# Substitutions in a minibinder against tRNA(adenine(34)) deaminase

Target, tRNA(adenine(34)) deaminase or one domain of it: MDYMDEALKEAYEGIEKKHGGPFASVIVKDGKIIGRGHNKVLLNHDPTCHGEIEAIRDACKKTGSHDLSGAELYTTAEPCPMCLGAILWANISKVYYGCTIEDTDKIGFRDNKFYKIFSNRQSIAQEFEREKCLKLFEDYEKTNPDRY

Starting 94-residue minibinder: VSREERLARRLLRATRRELKARGVKPGNYANFEDQLLRQAANNLETALKRFARARRLARESDSPEARKERRLNLEMARSSVQTARYFLRVLAEQ

In silico complex, binder last:
């Protein structure tokens, strides 16, 4: 099975319905699609509703877990920094992408520019009220919590 | 069995030994380093499955379709090994 064909079907549905840009993903584990999604930024008025994010949400809902260890993601375009971070948080082991981030730039999407901005995250984020927030972490640690 | 596949097997054995030594269980990651190690193992396991599939295809058929699928599996296996080595390099830098 060519999982990129399934991602392309998802992307064509999204643009036909005017849900957002031409971006979609499928998530595969043990030879089965466990999640899929397409860009719904315009539909949902939500800048985080990229195809990768929608597919991760779908897979996690269907499997009942935040952990997608052993899964692979097939996506129509190279992930932006936000989606790459989500992929790492989901423990997705490998990503296969079709179009490059440069191809995406040529059709007017600014994903490649965000990688430059993230080279120095302290330029856009400032520490504030650290002592108060450390207290929250101390209280959390007292609950002997599981991590993820 | 290619040199690439033998390397992947050696890396997987080493990675699994480290996972066991750290007590890392599936679905219960204690920290980022354990996650990197698990992701490396997953990639090496996938690569070995793809190497095995490529060998099976070579034995079963010499059709143009089978040759194309063999090349694809080998390419994807090598990519998975590269990804695993990247995660292990990031881990070593911690």
């Amino acid at each position: 099975m060519d999982y990129m064909d399934e991602a392309l079907k998802e992307a064509y549905e999204g643009i036909e319905k005017k849900h957002g840009g031409p971006f979609a993903s499928v998530i595969v584990k043990d030879g089965k699609i466990i999640g899929r999604g397409h860009n719904k930024v315009l539909l949902n008025h939500d800048p985080t509703c990229h195809g990768e994010i929608e597919a991760i949400r779908d897979a996690c809902k269907k499997t009942g877990s935040h952990d997608l260890s052993g899964a692979e993601l097939y996506t129509t375009a190279e992930p932006c920094p936000m989606c790459l971070g989500a992929i790492l948080w989901a423990n997705i082991s490998k990503v296969y992408y079709g179009c490059t981030i440069e191809d995406t730039d040529k059709i007017g999407f600014r994903d490649n520019k965000f990688y430059k901005i993230f080279s120095n995250r302290q330029s856009i984020a400032q520490e504030f009220e650290r002592e108060k927030c450390l207290k929250l972490f101390e209280d959390y640690e007292k609950t002997n919590p599981d991590r993820y | 069995v290619s040199r690439e596949e033998r390397l992947a097997r050696r890396l997987l054995r080493a990675t699994r030994r480290e996972l066991k030594a750290r007590g890392v269980k599936p679905g219960n990651y204690a920290n980022f380093e354990d996650q990197l190690l698990r992701q490396a193992a997953n990639n090496l396991e996938t690569a070995l499955k793809r190497f095995a599939r490529a060998r099976r295809l070579a034995r079963e058929s010499d059709s143009p379709e089978a040759r194309k699928e063999r090349r694809l599996n080998l390419e994807m296996a090598r990519s998975s090994v590269q990804t695993a080595r990247y995660f292990l390099r990031v881990l070593a830098e911690q």

The site combines target loop residues Asp67, Ser69, Asn91 and Ser93 with strand residues Tyr74, Lys94 and Tyr96. A binder loop and helix 2 meet the loops, while helix 3 lies against the strands. Every structure and outcome here is computed, and none comes from a measurement.

## Step 1: Gln39Leu and Leu74Arg

Q: In the binder, Gln39 of helix 2 rests against target Asn91, while Leu74 of helix 3 has no lasting target contact. What do Gln39Leu and Leu74Arg do?

A: Predicted affinity is higher, and both enter the working design. Leu39 touches target Ser93 as well as Asn91. A compact nonpolar side chain may fit this loop more snugly, although Arg74 could also contribute.

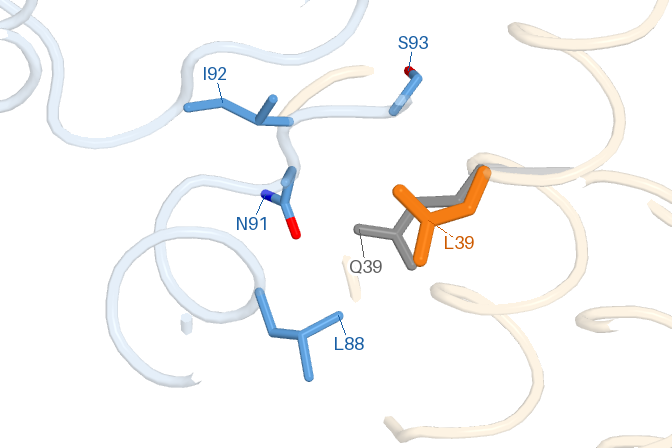
Gln39Leu beside target Leu88, Asn91, Ile92 and Ser93, with the old side chain gray, the new one orange and target residues blue. Dashes in these pictures mark polar contacts in a single prediction; the text counts only contacts that most of the models share.

## Step 2: Gly27Asn, Asn43Thr and Thr83Asp

Q: The binder's Gly27 backbone hydrogen-bonds to target Asp67, Asn43 to the backbone of target Ser93, and Thr83 to target Lys94. How do Gly27Asn, Asn43Thr and Thr83Asp fare?

A: The variant is a far poorer predicted binder and is dropped. No reliable placement on the target emerges. These hydrogen bonds may depend on geometry that even an acid near target Lys94 cannot replace.

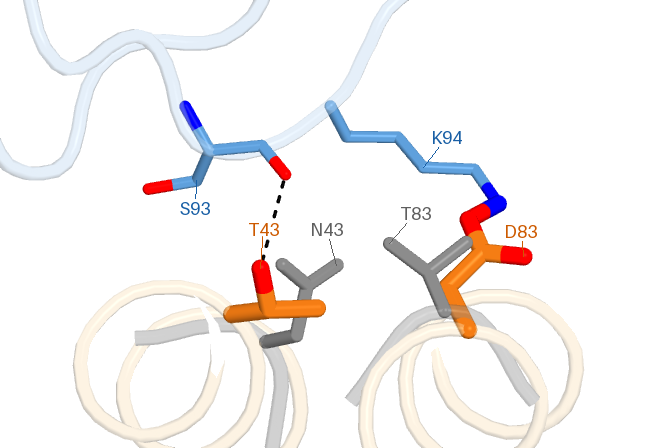
Thr83Asp and Asn43Thr with target Ser93 and Lys94.

## Step 3: Gln35Ile, Leu39Phe and Asn43Asp

Q: Binder Gln35 hydrogen-bonds to the target's Asn91 and Leu88 backbone, while Leu39 and Asn43 both touch target Ser93. What follows from Gln35Ile, Leu39Phe and Asn43Asp?

A: They are predicted to diminish binding greatly and are discarded. The bound arrangement is uncertain. Isoleucine's side chain cannot hydrogen-bond, aspartate lacks the amide donor and phenylalanine adds bulk, so any of them could be responsible.

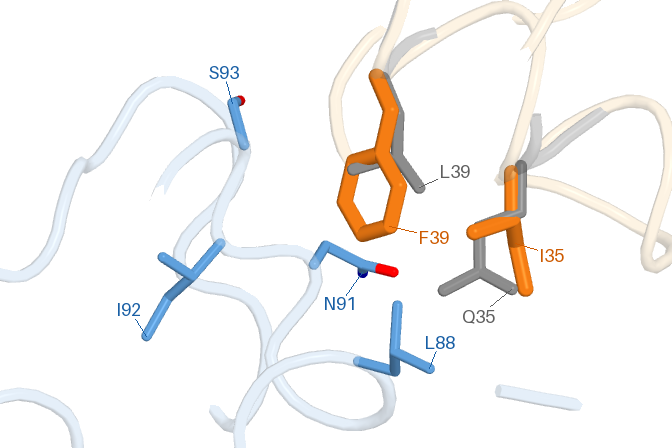
Leu39Phe and Gln35Ile, laid onto the earlier design's pose, with target Leu88, Asn91, Ile92 and Ser93.

## Step 4: Pro26Arg, Asn42Asp and Arg70Ala

Q: Binder Pro26 grazes target Asp67, Asn42 brushes target Ser69, Gly70 and Ser93, and Arg70 has no regular partner on the target. What do Pro26Arg, Asn42Asp and Arg70Ala bring?

A: This is a better predicted binder, and all three carry forward. Arg26 leans on target Ser69, Asp42 hydrogen-bonds to the backbone of target Gly70, and the binder's Gly27 backbone gains a bond to target His66. A carboxylate accepts hydrogen bonds well, which may help anchor this loop, but no substitution is isolated.

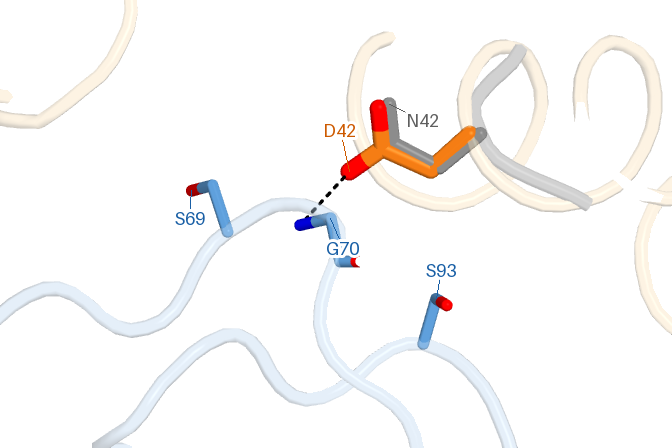
Asn42Asp with target Ser69, Gly70 and Ser93.

## Step 5: Gln35Trp, Leu39Gln and Asp42Tyr

Q: Binder Gln35 and Leu39 both meet target Asn91, and Asp42 holds the backbone of target Gly70. How do Gln35Trp, Leu39Gln and Asp42Tyr compare?

A: Predicted affinity is lower, so the working design stands. Trp35 keeps the bond to target Asn91, and Gln39 bonds to the backbone of target Ile92. However, Trp35 and Tyr42 trade bonds to the target backbone for packing, and binder residues 26 and 27 lose their contacts. These losses seem to outweigh gains that include a salt bridge from binder Arg50 to target Glu72.

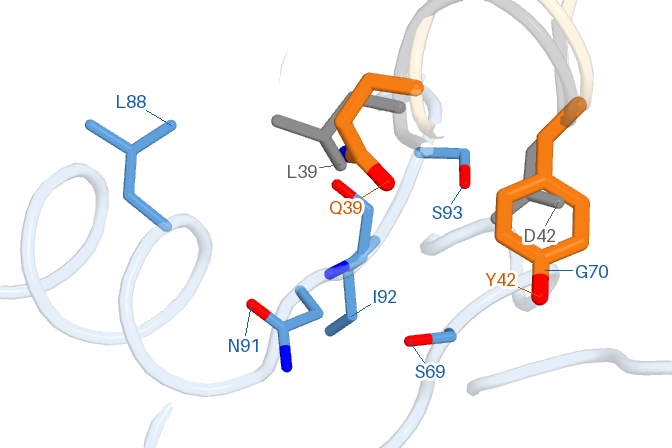
Leu39Gln and Asp42Tyr with target residues including Ser69, Gly70, Asn91 and Ile92.

## Step 6: Arg50Val and Met76Arg

Q: Binder Arg50 hydrogen-bonds to target Tyr74, and Met76 lies against target Tyr96. What happens with Arg50Val and Met76Arg?

A: The pair is predicted to diminish binding and is set aside. Val50 loses touch with the target, while Arg76 takes over the bond to target Tyr74. That probably fails to repay the loss of methionine's packing against an aromatic ring.

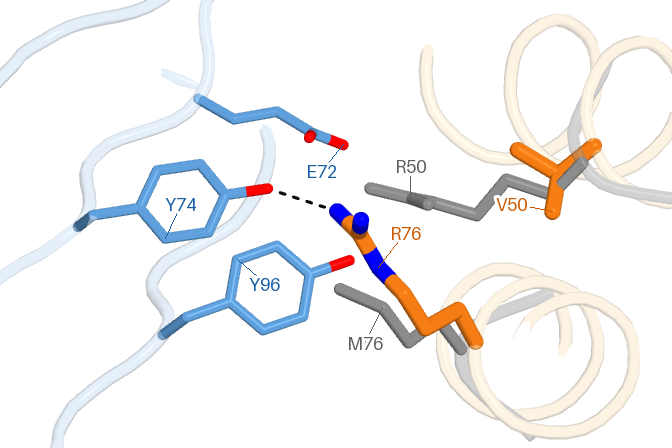
Met76Arg and Arg50Val with target Glu72, Tyr74 and Tyr96.

## Step 7: Arg26Asn, Leu39Tyr and Met76Ile

Q: Binder Arg26 touches target Ser69, Leu39 covers target Asn91 and Ser93, and Met76 meets target Tyr96. What do Arg26Asn, Leu39Tyr and Met76Ile do?

A: Predicted affinity is much lower, and none is kept. The complex cannot be modelled with confidence. Tyrosine may crowd the target loop, and the other replacements may lack reach.

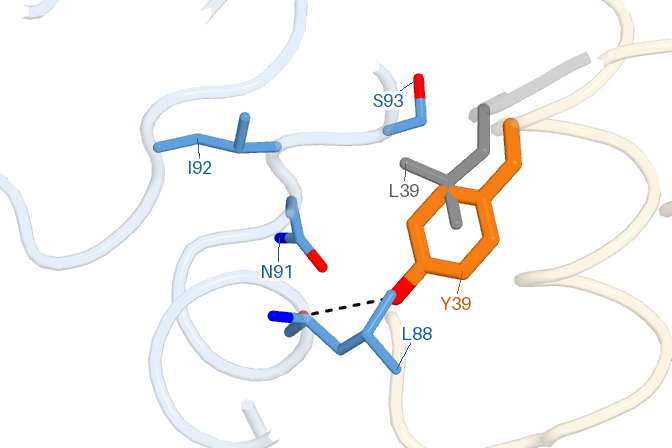
Leu39Tyr with target Leu88, Asn91, Ile92 and Ser93.

## Step 8: Arg26Pro, Leu39Gln and Phe87Tyr

Q: Arg26Pro and Leu39Gln restore starting residues where the binder touches target Ser69, Asn91 and Ser93. Phe87Tyr alters a residue that skims target Ser93. What results?

A: The variant is a poorer predicted binder and is dropped. Pro26 only grazes target Asp67, Gln39 touches just target Asn91, and Tyr87 stays marginal. Reduced packing on the target loops is a plausible cause, even though binder Asp42 gains contact with target Ser93.

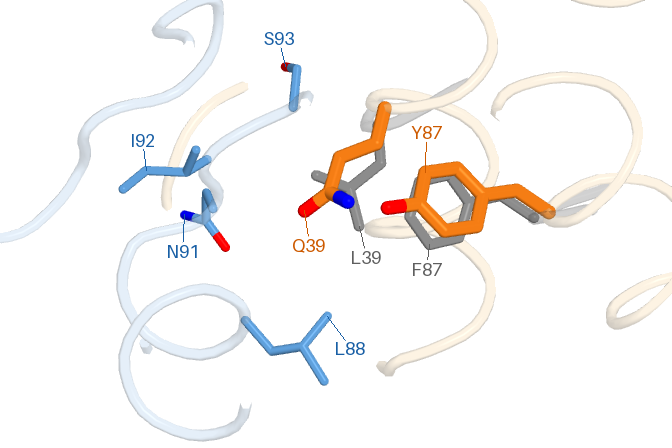
Leu39Gln and Phe87Tyr with target Leu88, Asn91, Ile92 and Ser93.

## Step 9: Asn31Thr and Pro64Glu

Q: Neither binder Asn31, in a loop, nor Pro64, in helix 3, consistently meets the target. What is the effect of Asn31Thr and Pro64Glu?

A: Predicted affinity is about the same, and the working design stays. The new residues also make no lasting contact, which probably explains the result.

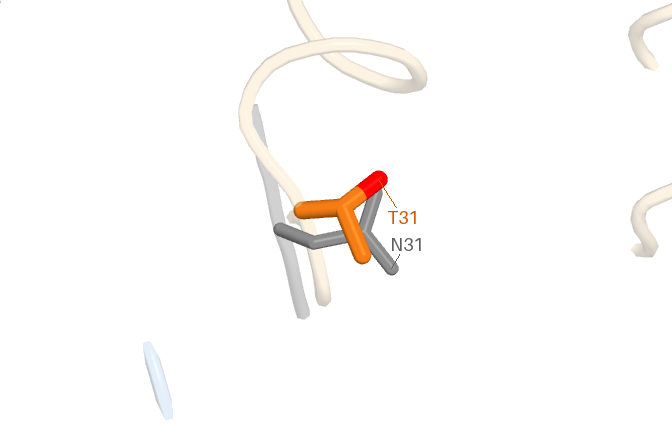
Asn31Thr, with no target residue close enough to draw.

## Step 10: Gln35Lys and Val81Ile

Q: Binder Gln35 bonds to the target's Asn91 and Leu88 backbone, whereas Val81 of helix 3 has no stable target contact. How do Gln35Lys and Val81Ile fare?

A: They are predicted to diminish binding and are not retained. Lys35 bonds to the backbone of target Tyr148 instead, and Ile81 remains uninvolved. The likely cost is losing glutamine's amide, which can both donate and accept hydrogen bonds.

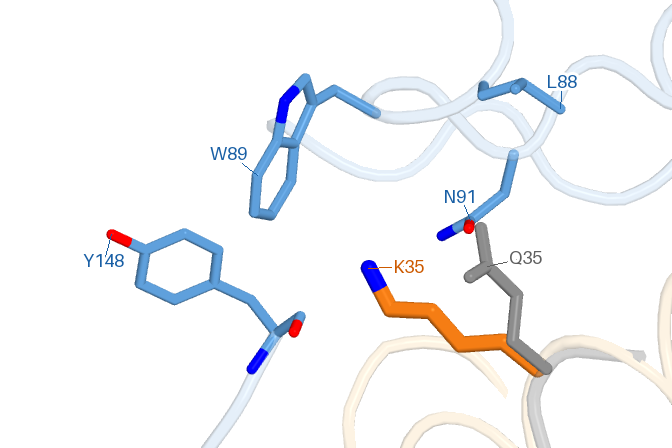
Gln35Lys with target Leu88, Trp89, Asn91 and Tyr148.

## Step 11: Arg26Gln, Leu39Phe and Met76Asp

Q: Binder Arg26 rests on target Ser69, Leu39 on target Asn91 and Ser93, and Met76 on target Tyr96. What comes of Arg26Gln, Leu39Phe and Met76Asp?

A: A far poorer predicted binder results, leaving the working design unchanged. Gln26 and Phe39 keep those partners, but Asp76 hardly reaches target Tyr96. Bonds to target His66 and Leu88 disappear, while binder Asn43 and Arg50 gain polar contacts. A short acid probably suits the aromatic surface poorly, and phenylalanine may displace its neighbors.

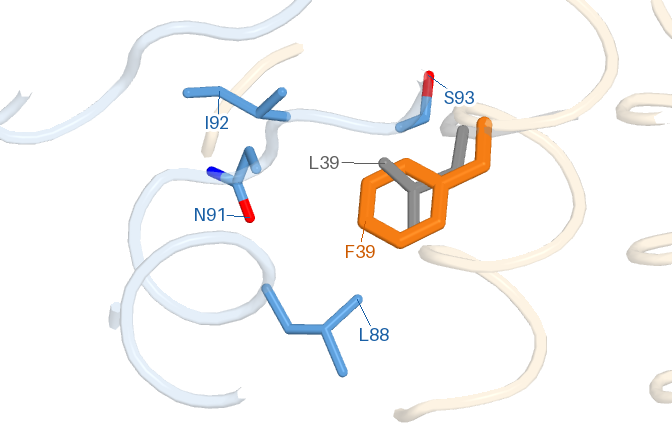
Leu39Phe with target Leu88, Asn91, Ile92 and Ser93.

## Step 12: Asp42Pro and Asn43Tyr

Q: Binder Asp42 and Asn43 bond to the target backbone at Gly70 and Ser93, respectively. What do Asp42Pro and Asn43Tyr do?

A: Predicted affinity is far lower, and both are discarded. No dependable bound structure appears. Proline may distort helix 2, and tyrosine may be too large for asparagine's place.

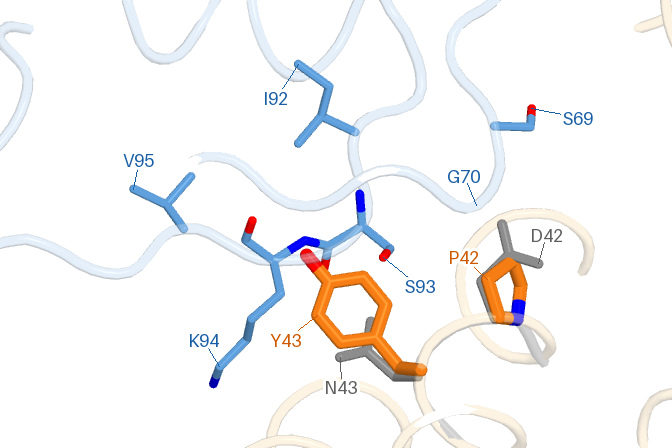
Asn43Tyr and Asp42Pro, laid onto the earlier design's pose, with target residues including Gly70, Ser93 and Lys94.

## Step 13: Gln35Glu, Arg38Trp and Arg50Tyr

Q: Binder Gln35 bonds to target Leu88 and Asn91, Arg50 bonds to target Tyr74, and Arg38 has no persistent contact. How do Gln35Glu, Arg38Trp and Arg50Tyr compare?

A: The set is predicted to diminish binding sharply and is dropped. The binder's position is unresolved. Charged glutamate cannot donate a hydrogen bond to a backbone carbonyl, which may matter, as may either new ring.

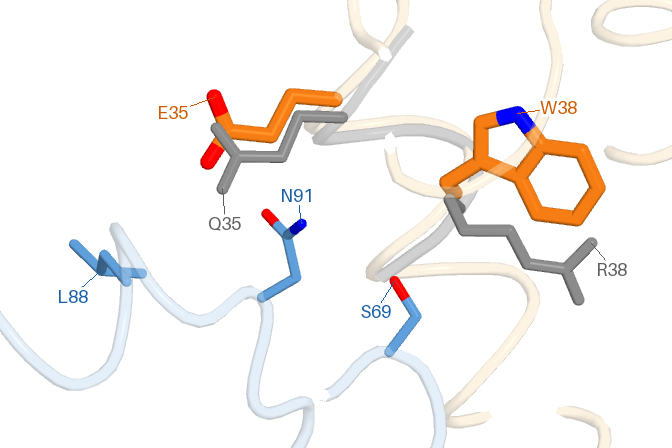
Gln35Glu and Arg38Trp with target Ser69, Leu88 and Asn91.

## Step 14: Arg38Gly, Thr46Ala and Leu48Ala

Q: In binder helix 2, Thr46 brushes target Glu72, while Arg38 and Leu48 lack lasting target contacts. What follows from Arg38Gly, Thr46Ala and Leu48Ala?

A: Together they are predicted to boost binding, and they join the working design. None gains a contact. Binder Asn28 now hydrogen-bonds to target His66 and Asp67, replacing the contacts of binder Arg26 and Gly27. Smaller side chains may let the loop settle differently, but their own contacts do not explain the gain.

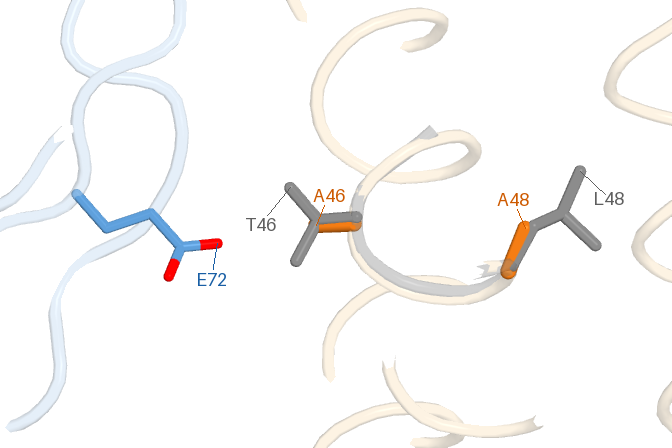
Thr46Ala and Leu48Ala with target Glu72.

## Step 15: Asn28Asp, Gln35Tyr and Lys49His

Q: Binder Asn28 engages target His66 and Asp67, Gln35 bonds to target Leu88 and Asn91, and Lys49 grazes target Asp30. What do Asn28Asp, Gln35Tyr and Lys49His bring?

A: Predicted affinity is lower, and none carries forward. Asp28 and His49 have no stable target contact. Tyr35 keeps the bond to the backbone of target Leu88 but merely rests against Asn91. Repulsion between binder Asp28 and target Asp67 may add to the cost.

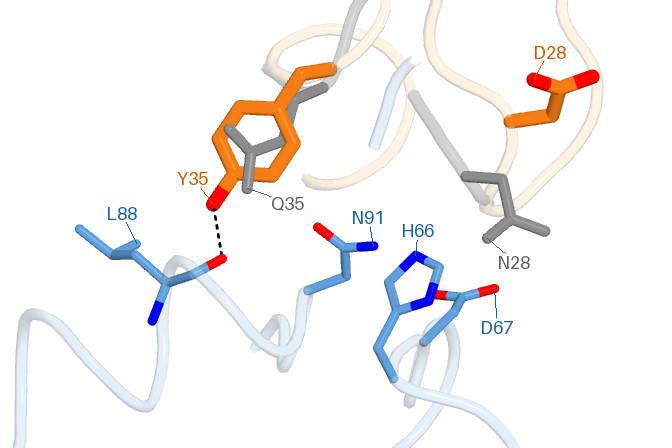
Gln35Tyr and Asn28Asp with target His66, Asp67, Leu88 and Asn91.

## The final design

The best design comes from step 14 and is a far better predicted binder than the start, with a confidently modelled interface. It carries Pro26Arg, Arg38Gly, Gln39Leu, Asn42Asp, Thr46Ala, Leu48Ala, Arg70Ala and Leu74Arg.

Final sequence: VSREERLARRLLRATRRELKARGVKRGNYANFEDQLLGLAADNLEAAAKRFARARRLARESDSPEARKEARLNREMARSSVQTARYFLRVLAEQ

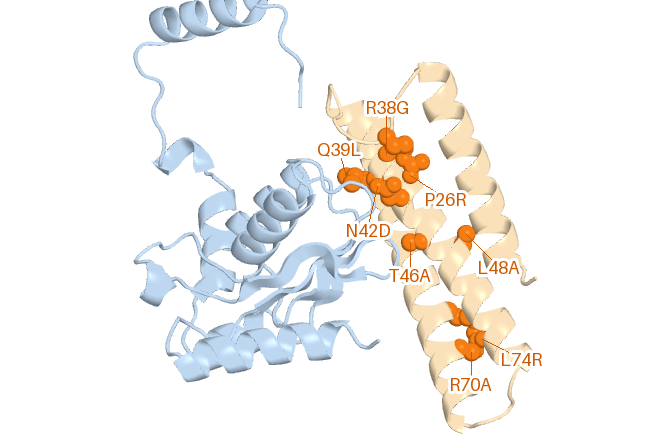
The final complex, with the target pale blue, the binder pale orange and side chains that differ from the start as orange spheres.

## What this target wants

Because substitutions always come in groups, preferences at single positions are inferences. Along the target loops, the predictions favor hydrogen bonds to the backbone: binder Gln35 to target Leu88, Asp42 to target Gly70, and Asn43 to target Ser93. They also favor a medium-sized nonpolar Leu39 over target Asn91 and Ser93, and a neutral Asn28 beside target His66 and Asp67.

On the strands, they favor binder Met76 against target Tyr74 and Tyr96, with Arg50 reaching target Tyr74. Small hydroxyl residues complete the modelled interface, with binder Ser79 and Thr83 bonding to target Lys94, and Ser80 to target Tyr96.

The predictions disfavor binders with aromatic rings at 35, 39, 42 or 43, proline at 42, a charge at 76, or acids at 28, 35, 43 or 83.